# Side-chain chemistry at a binder interface with a HicB-like antitoxin

A protein surface that mixes exposed β-strands with aromatic, aliphatic and charged side chains poses a problem of balance: a binder must cover the oily groups while leaving the polar ones with partners or water. Such a site on a HicB-like antitoxin domain-containing protein from Pantoea was the target of a 77-residue minibinder.

Target sequence: MRYPIYIHRTDTGTYSGFVPDIQGCFFAGDTFNKTIEDAASAIDAHVEFTVNEGGRIPVARTFEIYADDPDCQGGTWAYIDVDLSKYDGRSVN

Starting binder sequence: SNEEIREEFLEEIDELHEELLEYRDDVAVSVEGGIAILEVGDLEFPNTIREEDLESDFRSFVEVLQEVLKELKEAAQ

Co-folded model of the target and the binder:
């Protein structure tokens, strides 16, 4: 599943961001690469919680849907591919 | 002019693309249809390139290329 993420630089020079398709999914890091790693972990954690509560995996959209959003200006977009196959039961023992 | 701005930024982007290729062979850059994309392995970094914001949008994309290059240089040390 490939989610668009939005990353921006903070006042202190670290990075933070969010996943527009997943409400409340925030991430941060001290470097650009660490921030992308944290985003992947945050998505996995949010999806795990959602599935454990009986919800559906959020639909991944394209970044263009959000490109004109005032909250998404001046930063960086990335697509992150997160392996969510473990939630479909294919990995049975 | 927008044509001159585009030409100057595309030259800078080509130079950064060549530098990125010194560290990885799975790097691709495209600028088409009002969207610029940097690909690094399975990661994609898209950016709008709007005619009304051409310089600002191109600068944002150049900054992404520079950040990725910085990370690759640090990983190689």
């Amino acid at each position: 599943m490939r989610y668009p993420i939005y990353i921006h630089r903070t006042d202190t020079g670290t990075y933070s961001g969010f996943v527009p398709d997943i409400q409340g999914c925030f991430f941060a890091g001290d470097t650009f690469n660490k921030t992308i790693e944290d985003a992947a972990s945050a998505i996995d954690a949010h999806v795990e919680f959602t599935v454990n509560e009986g919800g559906r995996i959020p639909v991944a959209r394209t970044f263009e849907i959000y490109a004109d959003d005032p909250d998404c200006q001046g930063g960086t977009w990335a697509y992150i591919d997160v392996d969510l196959s473990k939630y479909d039961g294919r990995s049975v023992n | 002019s927008n044509e001159e701005i585009r030409e100057e930024f595309l030259e800078e982007i080509d130079e950064l693309h060549e530098e990125l290729l010194e560290y990885r062979d799975d790097v691709a850059v495209s600028v088409e249809g009002g969207i610029a994309i940097l690909e690094v392995g399975d990661l994609e970094f898209p950016n709008t390139i709007r005619e009304e914001d051409l310089e600002s949008d191109f600068r944002s994309f150049v900054e992404v290329l520079q950040e990725v290059l910085k990370e690759l240089k640090e990983a190689a040390q």

All structures and outcomes were computed by comparing predicted interfaces, and none was measured. At each step, a script made one or two swaps in the running best, against which the variant was then judged.

In the starting model, the binder's third strand ran beside target Trp77 to Tyr79, its second helix faced target Tyr15, Phe32 and Asn33, and Ile35 on its second strand touched target Phe63 and Glu64.

## The third strand and its surroundings

In step 1, the double variant p.Glu44Gln and p.Glu71Gln was predicted to be a much weaker binder than the starting design. Binder Glu44 had formed a salt bridge with target Arg2 and a backbone hydrogen bond with Tyr79, while binder Glu71 had rested on target Phe32 and Asn33. The variant could not be placed reliably. Losing the charge opposite Arg2 may have mattered, but the swaps were not separated.

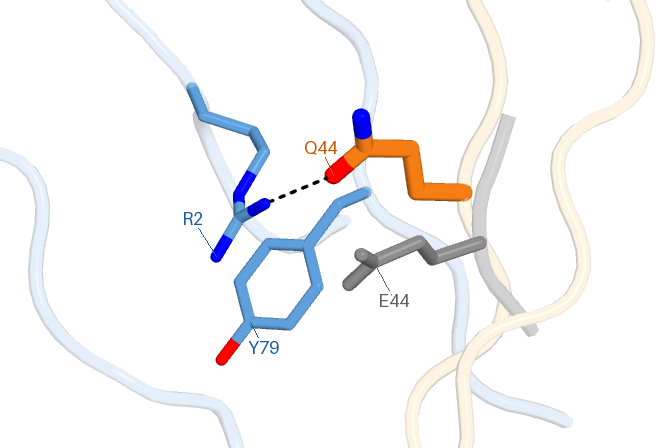
The p.Glu44Gln swap near target Arg2 and Tyr79, with the old side chain gray, the new one orange and target residues blue. Here and below, any dashes link polar atoms that lie close in one sampled model; the discussion ignores those that don't recur across predictions.

In step 2, the model suggested that p.Phe45Ile hindered recognition of the target. On the third strand, phenylalanine had lain against target Phe32, Ile36 and Ala78. Isoleucine no longer reached Ile36, which binder Leu43 covered instead. A smaller, β-branched side chain may have fitted this nonpolar patch less well.

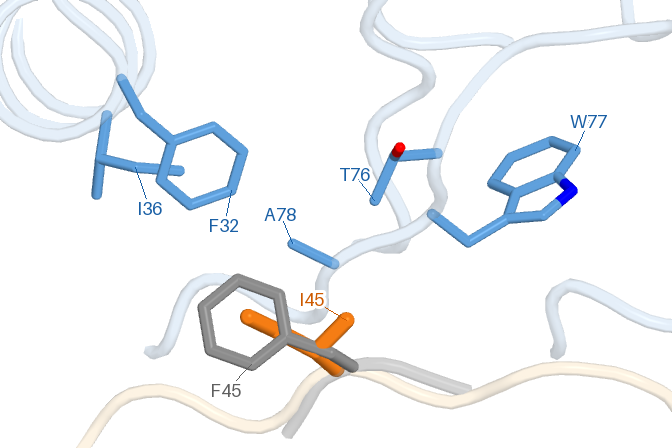
The p.Phe45Ile swap among target Phe32, Ile36, Thr76, Trp77 and Ala78.

Given p.Asp42Asn in step 3, the model expected essentially unaltered binding. Neither side chain made a lasting target contact from this binder loop, so the charge there seemed dispensable.

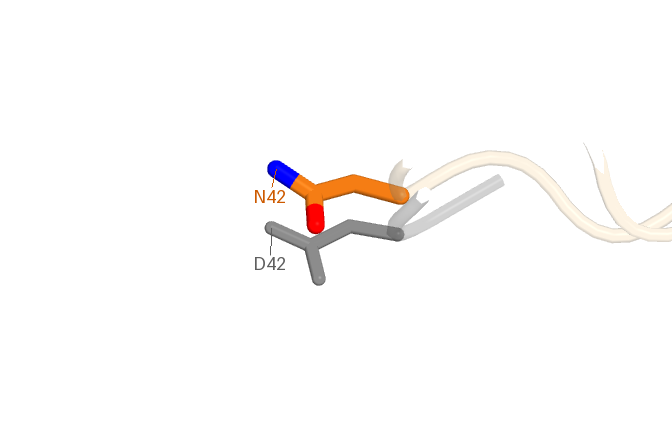
The p.Asp42Asn swap, with no target residue close enough to draw.

The step 4 variant, p.Asp42Glu with p.Phe45Ile, was predicted to bind worse. Binder position 42 again stayed clear of the target, and Ile45 retained only target Phe32. The isoleucine, already unfavorable alone, was the likelier cause.

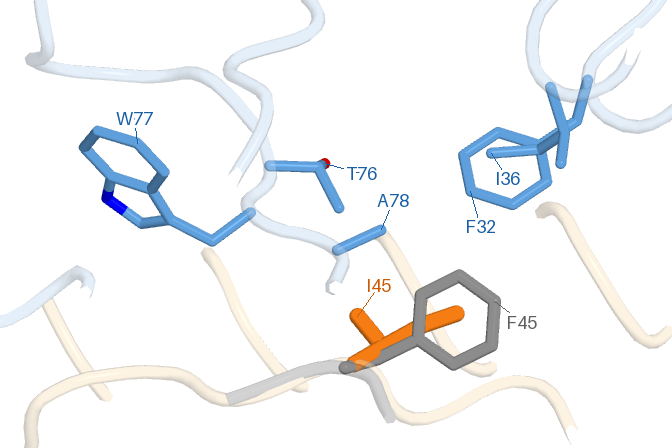
The p.Phe45Ile swap beside target Phe32, Ile36 and Ala78.

In step 5, p.Phe45Leu looked in the model like neither a better nor a worse binder than the running best. Leucine kept target Phe32 and Ala78 and ceded Ile36 to binder Leu43, much as isoleucine had. Contacts therefore did not explain the difference, though branching farther from the backbone may have helped. The starting design remained the running best.

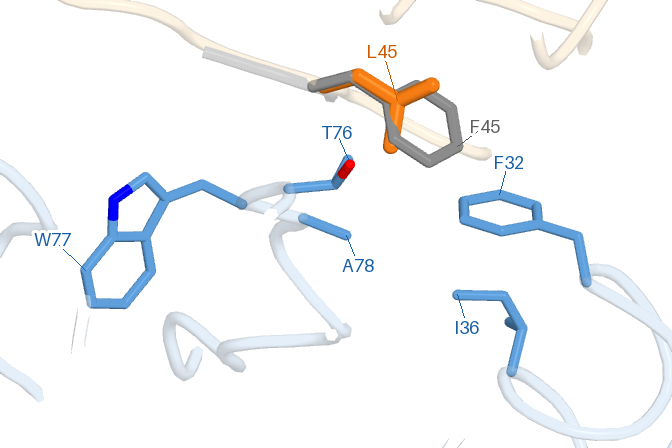
The p.Phe45Leu swap facing target Phe32, Ile36 and Ala78.

## The second helix and the adjoining strands

As a variant of the running best, p.Glu67Leu in step 6 was a stronger predicted binder. The helix glutamate had hydrogen-bonded to target Tyr15 while lying against Phe32. Leucine gave up the bond but kept the packing, and target Ile36 passed from binder Phe45 to Leu43. Removing a charge beside an aromatic ring plausibly made burial easier. The swap was carried forward.

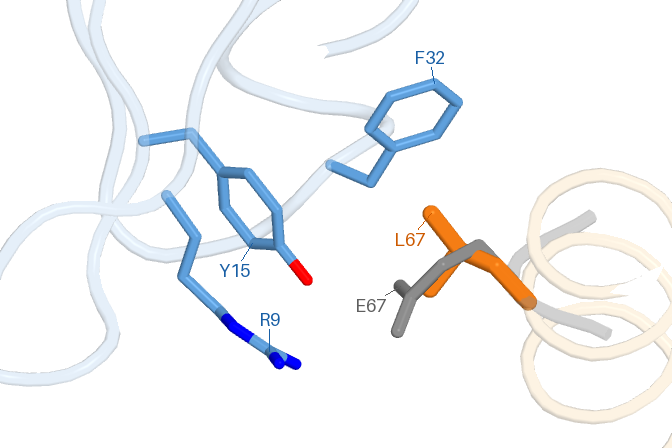
The p.Glu67Leu swap near target Arg9, Tyr15 and Phe32.

In step 7, the model suggested that p.Glu44Ser with p.Glu71Ile severely hindered recognition. Binder Glu44 had still been paired with target Arg2, whereas Glu71 only grazed target Phe32 and Asn33. As in step 1, no dependable binding arrangement emerged. The salt bridge was again a suspect, but both glutamates had changed together.

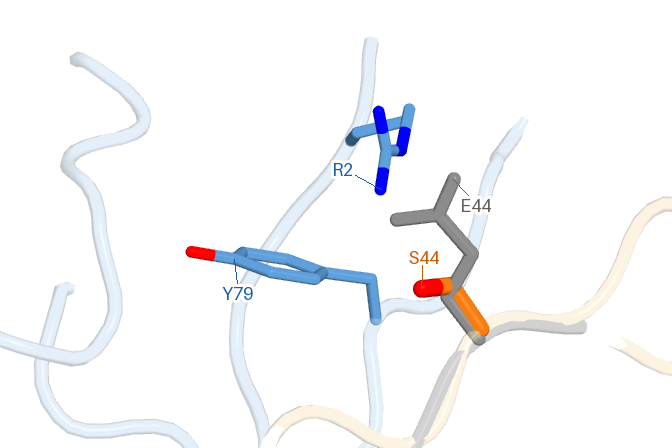
The p.Glu44Ser swap near target Arg2 and Tyr79, with the variant laid onto the earlier design's pose.

Given p.Leu67His in step 8, the model expected diminished binding. Histidine leaned on target Tyr15 and hydrogen-bonded to it, but abandoned Phe32. Covering that ring appeared to be worth more than the new bond.

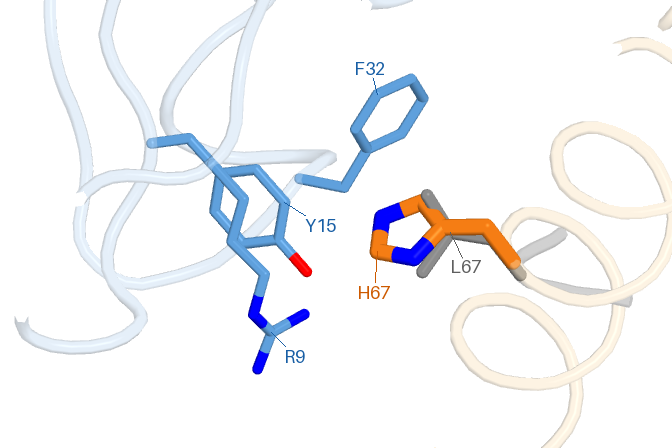
The p.Leu67His swap beside target Arg9, Tyr15 and Phe32.

The step 9 variant, p.Ile35Asn with p.Leu67Asp, was predicted to bind far worse. Binder Asn35 lost the hold that isoleucine had on target Phe63. Binder Asp67 formed a salt bridge with target Arg9 but left Phe32, which binder Val68 now touched. Both swaps withdrew nonpolar surface from an aromatic ring, and either could have been costly.

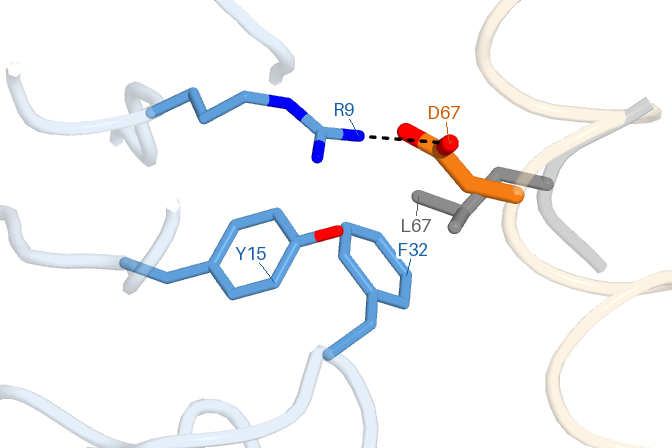
The p.Leu67Asp swap with target Arg9, Tyr15 and Phe32.

## The strand facing target Gly75 to Tyr79

In step 10, p.Asn47Arg looked in the model like a much worse binder than the running best. The asparagine had only brushed target Phe63, and arginine added a hydrogen bond to the backbone of target Gly75. These contacts did not account for the decline, although a long, charged side chain may have been hard to accommodate.

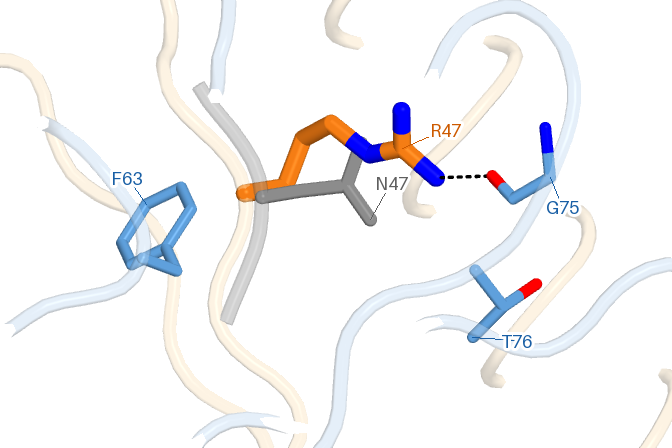
The p.Asn47Arg swap near target Phe63, Gly75 and Thr76.

As a variant of the running best, p.Pro46Ile in step 11 was a stronger predicted binder. Proline had nestled against target Phe63, Trp77, Ala78 and Tyr79, but it had no backbone NH to donate. Isoleucine kept Phe63 and formed a backbone hydrogen bond with Trp77. Binder Asn47 gained hydrogen bonds to target Gly75 and Thr76, while binder Glu44 let go of target Tyr79. The shifted strand pairing may have contributed, together with the fit of the side chain. The swap was retained.

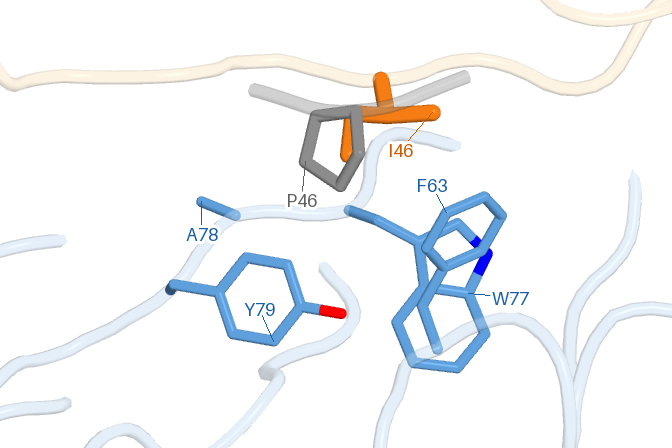
The p.Pro46Ile swap among target Phe63, Trp77, Ala78 and Tyr79.

In step 12, the model suggested that p.Ile46Tyr with p.Glu63Tyr hindered recognition. Binder Tyr46 kept the backbone bond and spread over target Phe63, Trp77 and Tyr79. On the binder's helix, Tyr63 replaced a salt bridge to target Arg9 with packing against Arg9 and Tyr15. Broader aromatic contact brought no net benefit, and neither swap could be singled out.

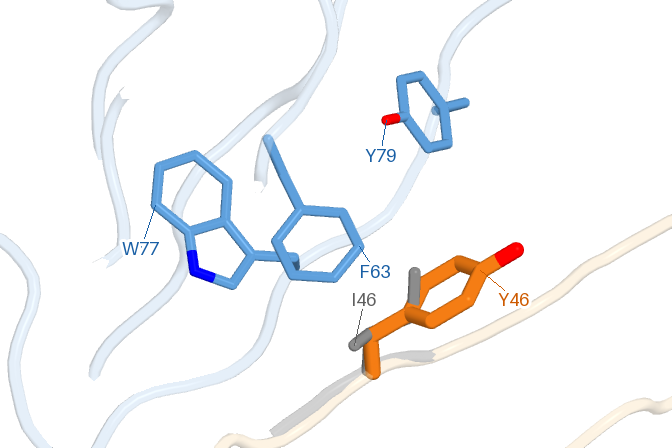
The p.Ile46Tyr swap against target Phe63, Trp77 and Tyr79.

## Where the helix and strand meet the target

Given p.Val64Thr in step 13, the model expected greatly diminished binding. This helix valine had been tucked against target Phe32 and Thr76. Threonine, nearly the same shape, hydrogen-bonded to Thr76 but lost that packing. The result suggested a nonpolar niche poorly suited to a hydroxyl, even one with a partner.

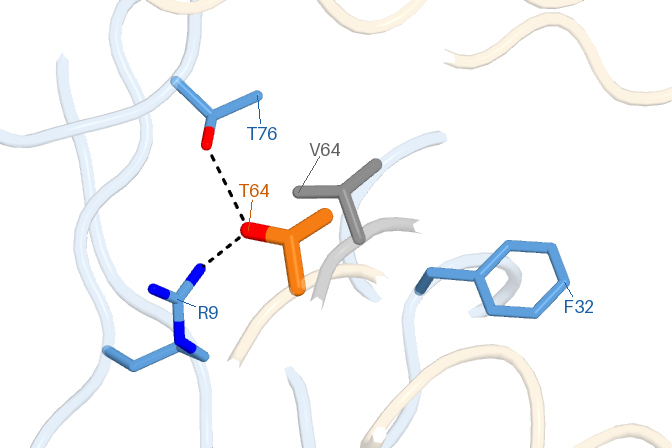
The p.Val64Thr swap near target Arg9, Phe32 and Thr76.

In step 14, the p.Ile46Val variant was predicted to bind far worse. Valine preserved both the contact with target Phe63 and the backbone bond to Trp77, and binder Glu44 regained its bond to target Tyr79. The contacts offered no explanation. Isoleucine's extra carbon may have filled useful space, and the Trp77 bond alone was evidently insufficient.

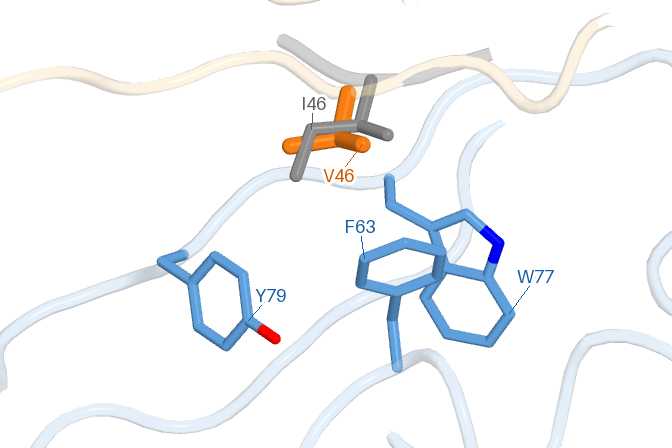
The p.Ile46Val swap beside target Phe63, Trp77 and Tyr79.

In step 15, p.Asp57Glu looked in the model like a much worse binder than the running best. The helix aspartate had merely skimmed target Gly74, and glutamate found no steady partner. Binder Asn47 and Arg50 lost contacts with target Gly75 and Gln73, respectively, although others formed at Tyr79 and Phe32. The longer side chain may have unsettled the fit against this target loop.

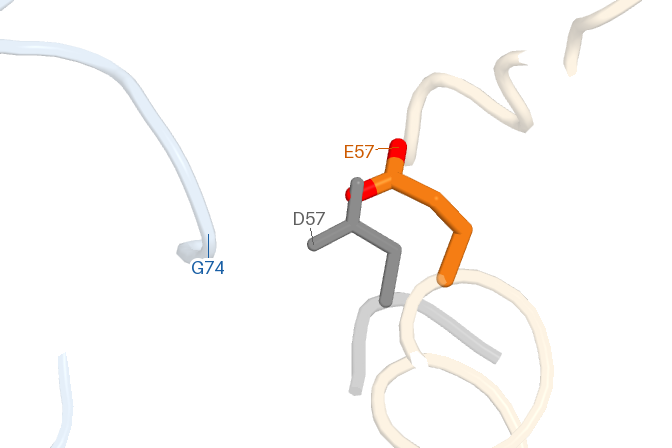
The p.Asp57Glu swap near target Gly74.

As a variant of the running best, p.Phe45Tyr with p.Leu67Gln in step 16 was a much stronger predicted binder. Binder Tyr45 kept target Phe32 and Thr76 but released Ala78. Binder Gln67 lay against target Tyr15 and Phe32, as leucine had by then, and added a hydrogen bond to Tyr15. Binder Ile46 extended onto target Trp77 and Tyr79, while the salt bridge from binder Glu63 to target Arg9 disappeared. Glutamine plausibly combined packing and hydrogen bonding without burying a charge, but its share could not be separated from tyrosine's. Both swaps were carried forward.

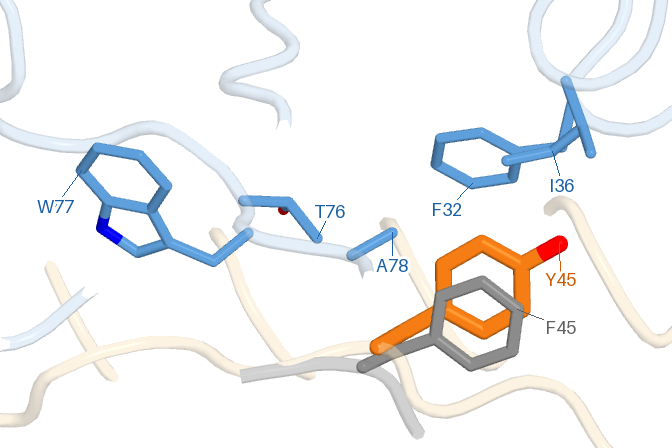
The p.Phe45Tyr swap among target Phe32, Ile36, Thr76, Trp77 and Ala78.

In step 17, the model suggested that p.Ile46Met with p.Asn47Gln severely hindered recognition. Binder Met46 kept isoleucine's contacts and added target Ala78, whereas binder Gln47 lost asparagine's hydrogen bond and close fit to target Thr76. That loss or methionine's flexibility could have been responsible.

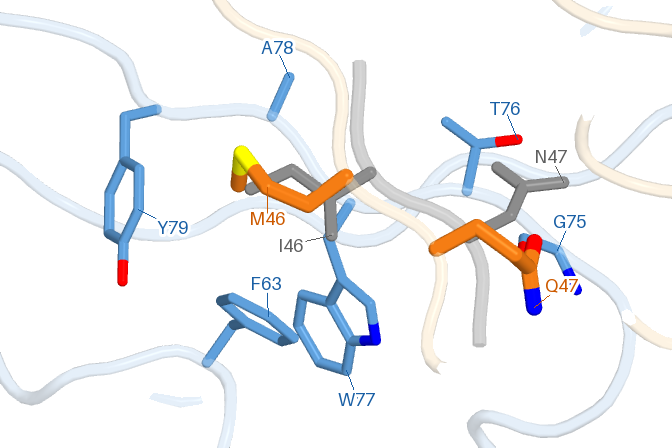
The p.Ile46Met and p.Asn47Gln swaps near target Phe63, Gly75, Thr76, Trp77 and Tyr79.

## The interface as a whole

The best design overall came from step 16 and differed from the start by p.Phe45Tyr, p.Pro46Ile and p.Glu67Gln. It had a confidently modelled interface and was predicted to bind far better than the starting design.

Final binder sequence: SNEEIREEFLEEIDELHEELLEYRDDVAVSVEGGIAILEVGDLEYINTIREEDLESDFRSFVEVLQQVLKELKEAAQ

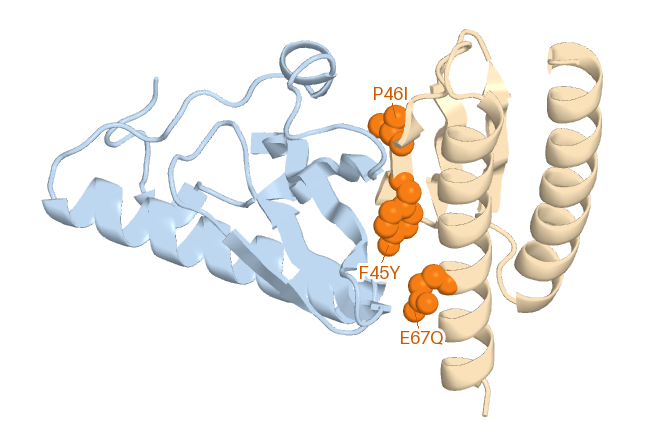
The final complex, with the target pale blue, the binder pale orange and side chains that differ from the start as orange spheres.

The predictions favored thorough coverage of target Phe32, using nonpolar valine at binder position 64, an aromatic ring at 45, and an uncharged side chain at 67 that still reached Phe32. Glutamine at 67, which also hydrogen-bonded to target Tyr15, did best in combination with Tyr45. Along the strand, they favored Ile46, bonded to the backbone of target Trp77 and sharing target Phe63 with binder Ile35, followed by a compact Asn47 bonded to target Thr76. They also supported keeping binder Asp57, as well as Glu44 opposite target Arg2 and Glu71 beside target Asn33, although those glutamates were only tested together.

The predictions disfavored isoleucine at binder position 45, valine at 46, arginine at 47 and, more generally, trading nonpolar contact with the target's phenylalanines for a new hydrogen bond or salt bridge.